The binder covers a patch of a 2EXR domain-containing protein from Pleosporales, where short helices and neighbouring loops present a mixture of aromatic, polar and charged side chains. All structures and outcomes here are computed, so every change in binding is a prediction rather than a measurement.

Target sequence: MTVEPRTVNAELTHQTPTDREYYLISSTLVPAVLQACREAQNHGLYQKAFSELAVHGHGAQYVWVDFATDTIDIGESMFDSFKPVASSIQHLRFAREMQAEWFYHTEVEDVKYFVNAKEIWVVPLDGLFSCVGATEEHYWPCGDESVFFIDPDNRERVFRGPDGEDEIDTMYGPKEGMSR

Starting binder: SHNPFVDSLKEVLRNKEAYDLLKRLVKEGVSEEEAEIIDEYFEKLRNAALKPGDTEEEIIELAKEFFNKVSLPTAKKFLRNLEDIYSGKIPPNQ

The target's helices contribute Ser81, Glu101, Trp102, His105, Thr106 and Asp110, and its loops add His14, Tyr22, Glu76 and Met78. The binder meets them mainly through its first, fourth and fifth helices, and its starting sequence is the first running best.

## Positions 31 and 67

The binder's Ser31, in a loop, makes no steady target contact. Phe67, in helix 4, rests on the target's Met78 and Trp102 and forms a backbone hydrogen bond to Tyr22. Is it true that S31V/F67I is predicted to bind less well than the running best?

It is. Val31 remains out of contact, while Ile67 keeps both packing partners but loses the hydrogen bond. A smaller, branched side chain may fill this site less well than a flat ring.

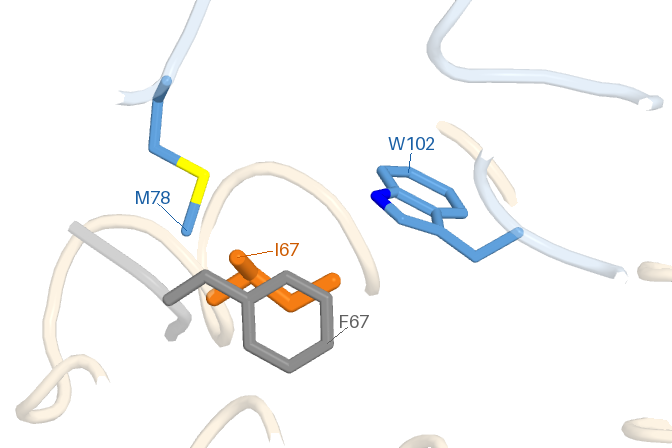
F67I beside the target's Met78 and Trp102, with the old side chain gray, the new one orange and target residues blue. The close-ups each come from a single predicted structure, whose polar contacts are dashed; the description keeps to bonds found in a majority of the models.

## Positions 71 and 80

The binder's loop residue Ser71 grazes the target's His14 and Tyr22, and Arg80, in helix 5, just reaches Glu97. Which way does predicted binding move with S71I/R80Y?

Sharply downward. The candidate cannot be placed reliably on the target, and such light original contacts do not explain why.

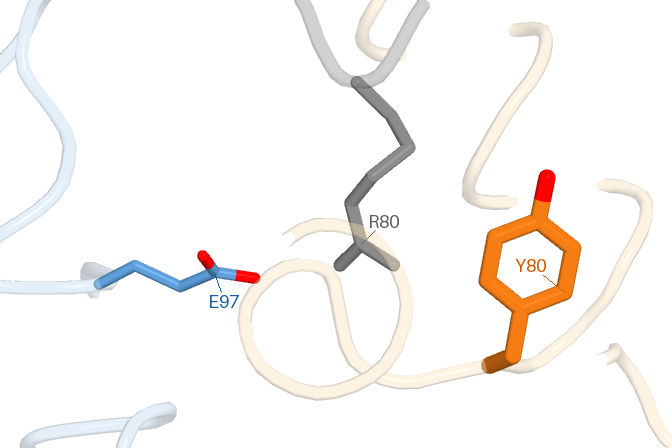
R80Y near the target's Glu97, with the variant laid onto the earlier design's pose.

## Positions 5 and 64

In the binder's helix 1, Phe5 lies against the target's Glu101 and Trp102. Lys64, in helix 4, also touches Trp102 and forms a salt bridge with Asp110. What happens to predicted affinity with F5I/K64W?

It falls steeply, and no dependable pose emerges. Removing a ring and trading a charge pair for bulk may both disturb the fit around Trp102.

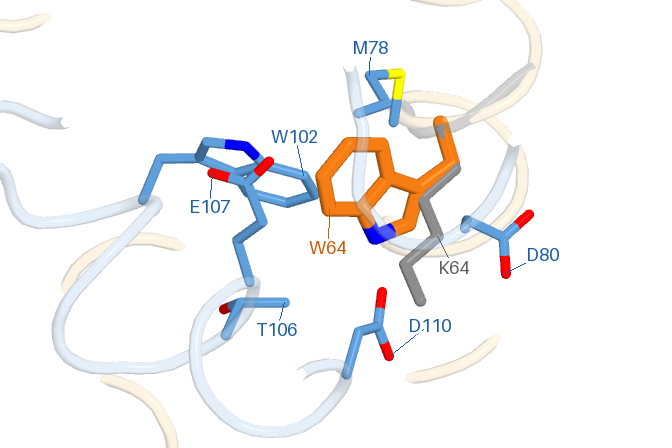
K64W near the target's Trp102 and Asp110, with the variant laid onto the earlier design's pose.

## Positions 67 and 72

The binder's Phe67 sits on the target's Met78 and Trp102, while Leu72, in helix 5, brushes Tyr22 and Glu76. Is F67Y/L72F a predicted improvement or regression?

A large regression, with the binder's placement left uncertain. Both replacements add bulk, and tyrosine brings a hydroxyl to a greasy site, so either could be responsible.

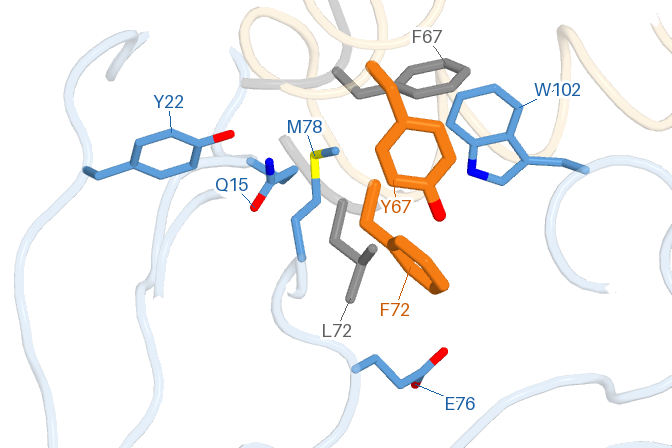
F67Y/L72F among the target's Tyr22, Glu76, Met78 and Trp102.

## Positions 33 and 72

Glu33, in the binder's helix 3, only skims the target's Thr18, as Leu72 does Tyr22 and Glu76. True or false: is E33Q/L72N expected to bind less well than the running best?

False; it is predicted to bind about as well, and the running best stays. Gln33 leans on the target's Arg20 and Asn72 hydrogen-bonds to Tyr22. These exchanges may do little more than replace bonds to water.

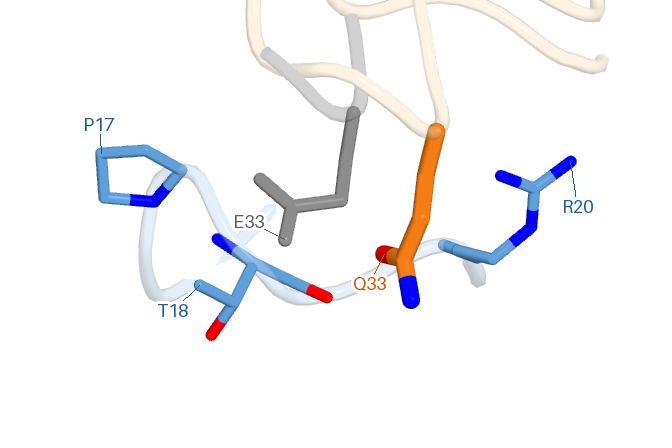
E33Q beside the target's Pro17, Thr18 and Arg20.

## Positions 8 and 63

The binder's Ser8, in helix 1, has no lasting target contact, and Ala63, in helix 4, touches the target's Trp102. In which direction does S8K/A63L shift computed binding?

Upward, making this candidate the running best. Lys8 forms a salt bridge with the target's Glu101, and Leu63 offers Trp102 more hydrophobic surface. Both are plausible gains, which this pair alone cannot separate.

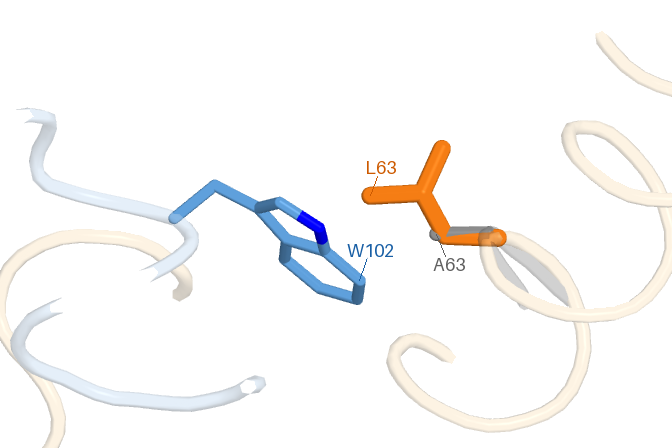
A63L beside the target's Trp102.

## Positions 63 and 64

The binder's Leu63 and Lys64 both lie against the target's Trp102, and Lys64 pairs with Asp110. What becomes of predicted affinity with L63R/K64E?

It drops heavily, leaving no trustworthy pose. Arginine would put a charge in a hydrophobic contact, and glutamate would probably repel Asp110.

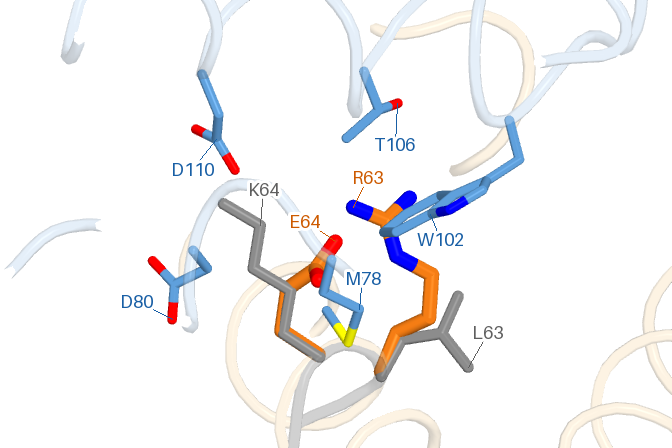
L63R/K64E near the target's Trp102 and Asp110, with the variant laid onto the earlier design's pose.

## Positions 67 and 69

Along the binder's helix 4, Phe67 contacts the target's Tyr22, Met78 and Trp102, while Lys69 sits near the similarly charged Arg20. Does F67Y/K69L improve on the running best in prediction, or regress?

It regresses badly. Tyr67 keeps the old contacts and Leu69 lightly touches the target's His14 and Arg20, so the contacts offer little explanation. Tyr67 features in both large losses involving this position, suggesting that its hydroxyl is poorly accommodated.

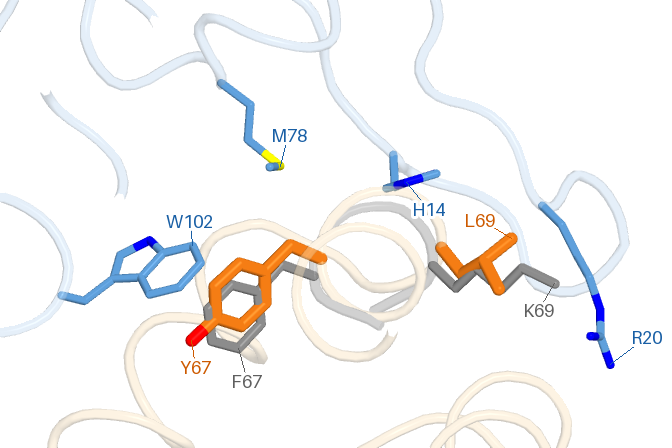
F67Y/K69L with the target's His14, Arg20, Met78 and Trp102.

## Positions 67 and 68

Next to the binder's Phe67, with its hold on the target's Met78 and Trp102, Asn68 touches Tyr22 and Met78 and hydrogen-bonds to Ser81. Is it true that F67L/N68V weakens predicted binding?

Yes, it does. Leu67 preserves the contacts of phenylalanine, but Val68 exchanges those of asparagine for a backbone hydrogen bond to the target's His14. Losing the ring, the polar side chain or both may account for the decline.

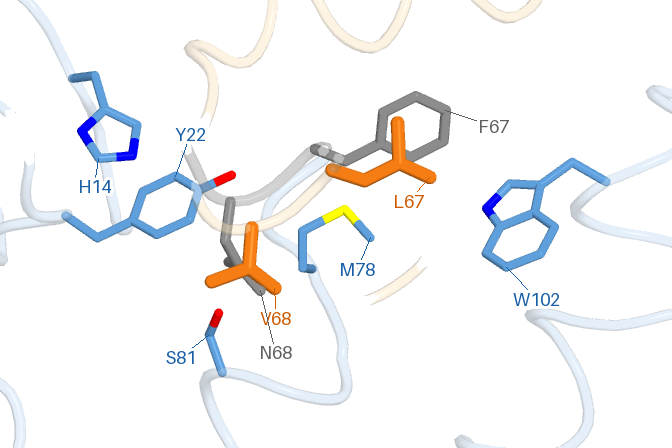
F67L/N68V among the target's His14, Tyr22, Met78, Ser81 and Trp102.

## Position 63

The binder's Leu63 rests on the target's Trp102. Which way does modelled binding go with L63A, which leaves Lys8 in place?

Downward. Ala63 still touches Trp102, and the binder's Glu33 gains a contact with the target's Pro17. This lone replacement shows that leucine contributes in its own right, probably by covering more of the tryptophan ring.

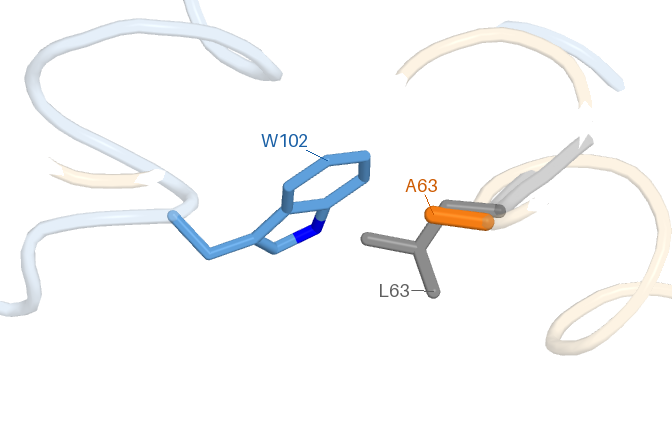
L63A beside the target's Trp102.

## Position 34

Glu34, in the binder's helix 3, lies against the target's Pro17. What happens to expected affinity when E34L is introduced?

It rises, and the candidate becomes the running best. Leu34 settles against the target's Thr18 instead. A nonpolar side chain may suit this loop because it can nestle there without stripping water from a charge.

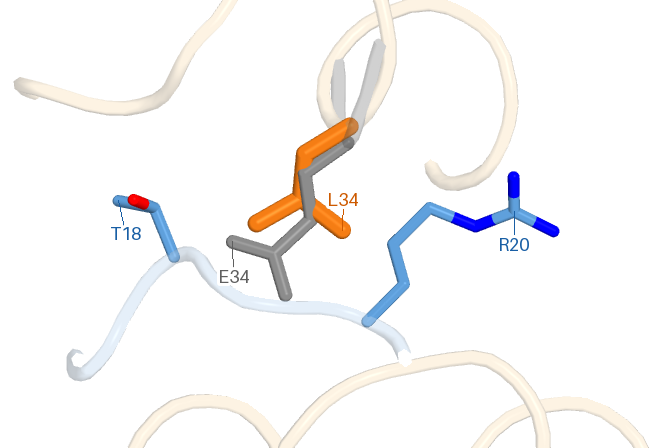
E34L near the target's Thr18 and Arg20, with the old binder laid onto the new pose.

## Positions 5 and 34

The binder's Phe5 spans the target's Glu101 and Trp102, and Leu34 touches Thr18. Is F5L/L34T a step forward or back for predicted binding?

A step back. Leu5 retains only Trp102, Thr34 scarcely reaches the target's Asp19, and the binder's Asn3 loses its hydrogen bond to the backbone of the target's His105. Smaller side chains seem to loosen both sites.

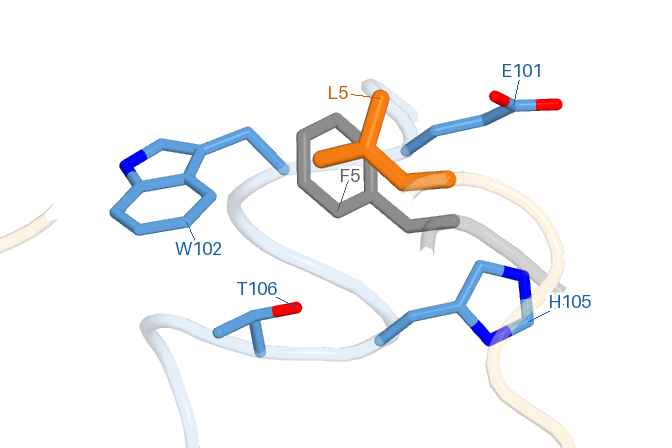
F5L beside the target's Glu101, Trp102, His105 and Thr106.

## Positions 68 and 75

The binder's Asn68 now hydrogen-bonds to the target's Asp80 and Ser81, while Ala75, in helix 5, has no steady partner. True or false: does N68K/A75Q bind less well in prediction than the running best?

False; predicted binding improves, and this becomes the running best. Lys68 lies along the target's Met78 and Asp80, forming a salt bridge with the latter, and Gln75 hydrogen-bonds to Tyr22. The binder's Lys64 also gains contact with Met78, while its Leu72 loses a backbone hydrogen bond to Tyr22. Longer polar side chains probably help by reaching complementary partners, though neither can be credited alone.

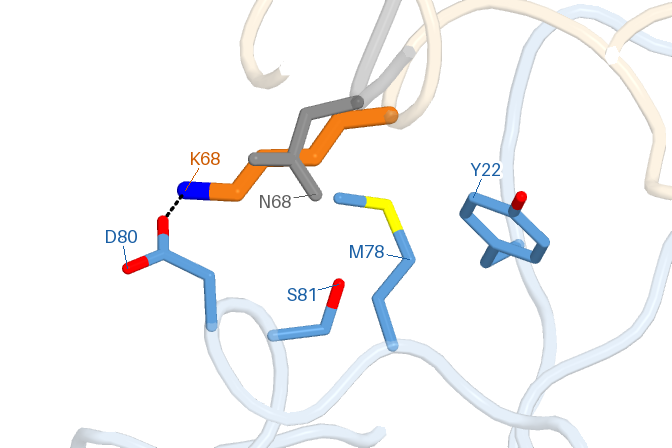
N68K with the target's Tyr22, Met78, Asp80 and Ser81.

## Positions 4 and 60

Pro4, in the binder's helix 1, touches the target's His105, and Ile60, in helix 4, touches Thr106. Where does P4Y/I60Y take computed binding?

Far downward. Tyr4 keeps His105, and Tyr60 packs against the target's Trp102 and Thr106, hydrogen-bonding to Asp110 and the Thr106 backbone. The binder's Lys64 gains a salt bridge with the target's Asp80 but leaves Trp102. Despite the added bonds, the larger rings may disrupt an already snug arrangement.

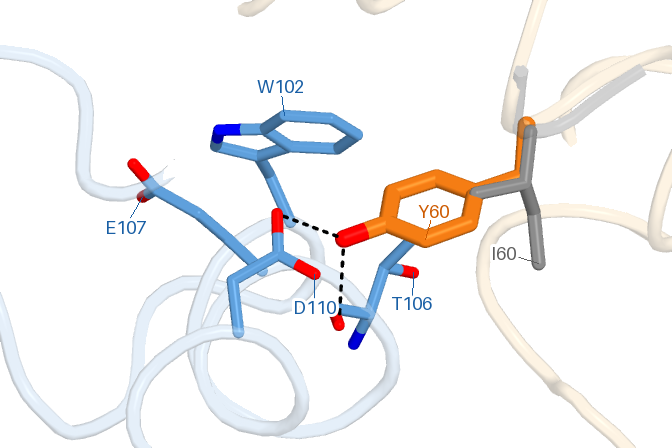
I60Y among the target's Trp102, Thr106, Glu107 and Asp110.

## Positions 4 and 68

The binder's Pro4 meets the target's His105, while Lys68 lies along Met78 and pairs with Asp80. What does P4L/K68Y do to predicted affinity?

It lowers it. Leu4 still touches His105, but Tyr68 contacts the target's Tyr22 in place of Met78 and Asp80. The lost salt bridge is a likely cost, though losing proline may matter too.

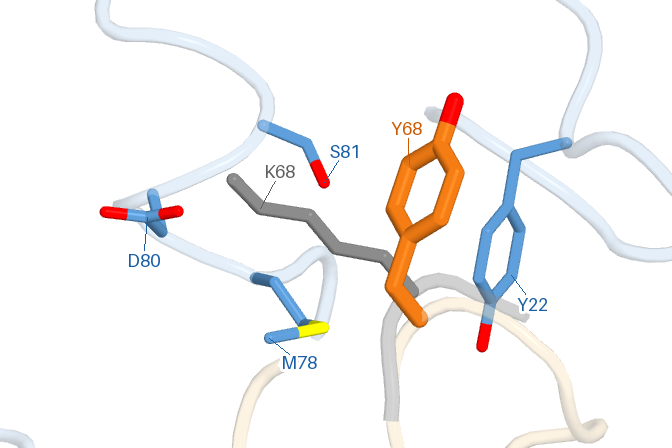
K68Y with the target's Tyr22, Met78, Asp80 and Ser81.

## The resulting design

The overall best carries S8K/E34L/A63L/N68K/A75Q. It is predicted to bind far better than the starting design, through a confidently modelled interface.

Final binder: SHNPFVDKLKEVLRNKEAYDLLKRLVKEGVSEELAEIIDEYFEKLRNAALKPGDTEEEIIELLKEFFKKVSLPTQKKFLRNLEDIYSGKIPPNQ

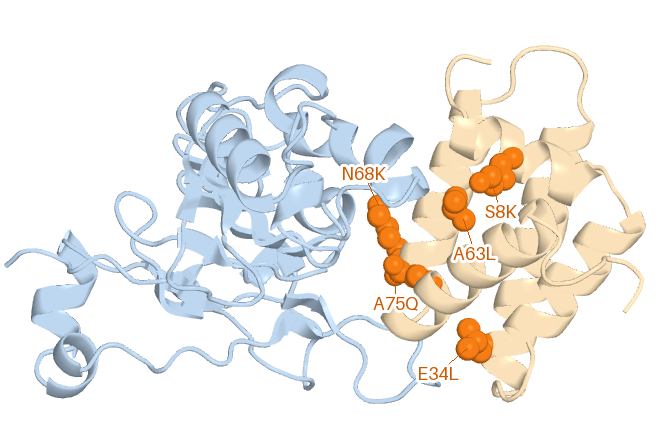
The whole final complex, with the target pale blue, the binder pale orange and side chains that differ from the start as orange spheres.

The predictions favor a close hydrophobic fit around the target's Trp102, supplied by the binder's Phe5, Leu63, Phe67 and Leu79. Leucine outperforms alanine at binder position 63 and glutamate at position 34, the two preferences tested singly.

Around this core, they favor binder lysines facing target acids: Lys8 with Glu101, Lys64 with Asp110, Lys68 with Asp80 and Lys76 with Glu76. The target's Tyr22 is held by hydrogen bonds from the binder's Gln75 and the backbone of Phe67 and Val70.

On the evidence of paired replacements, the changes to avoid in the binder are giving up phenylalanine at 5 or 67, charging position 63, removing the positive charge at 64 or 68, and crowding positions 4 and 60 with large rings.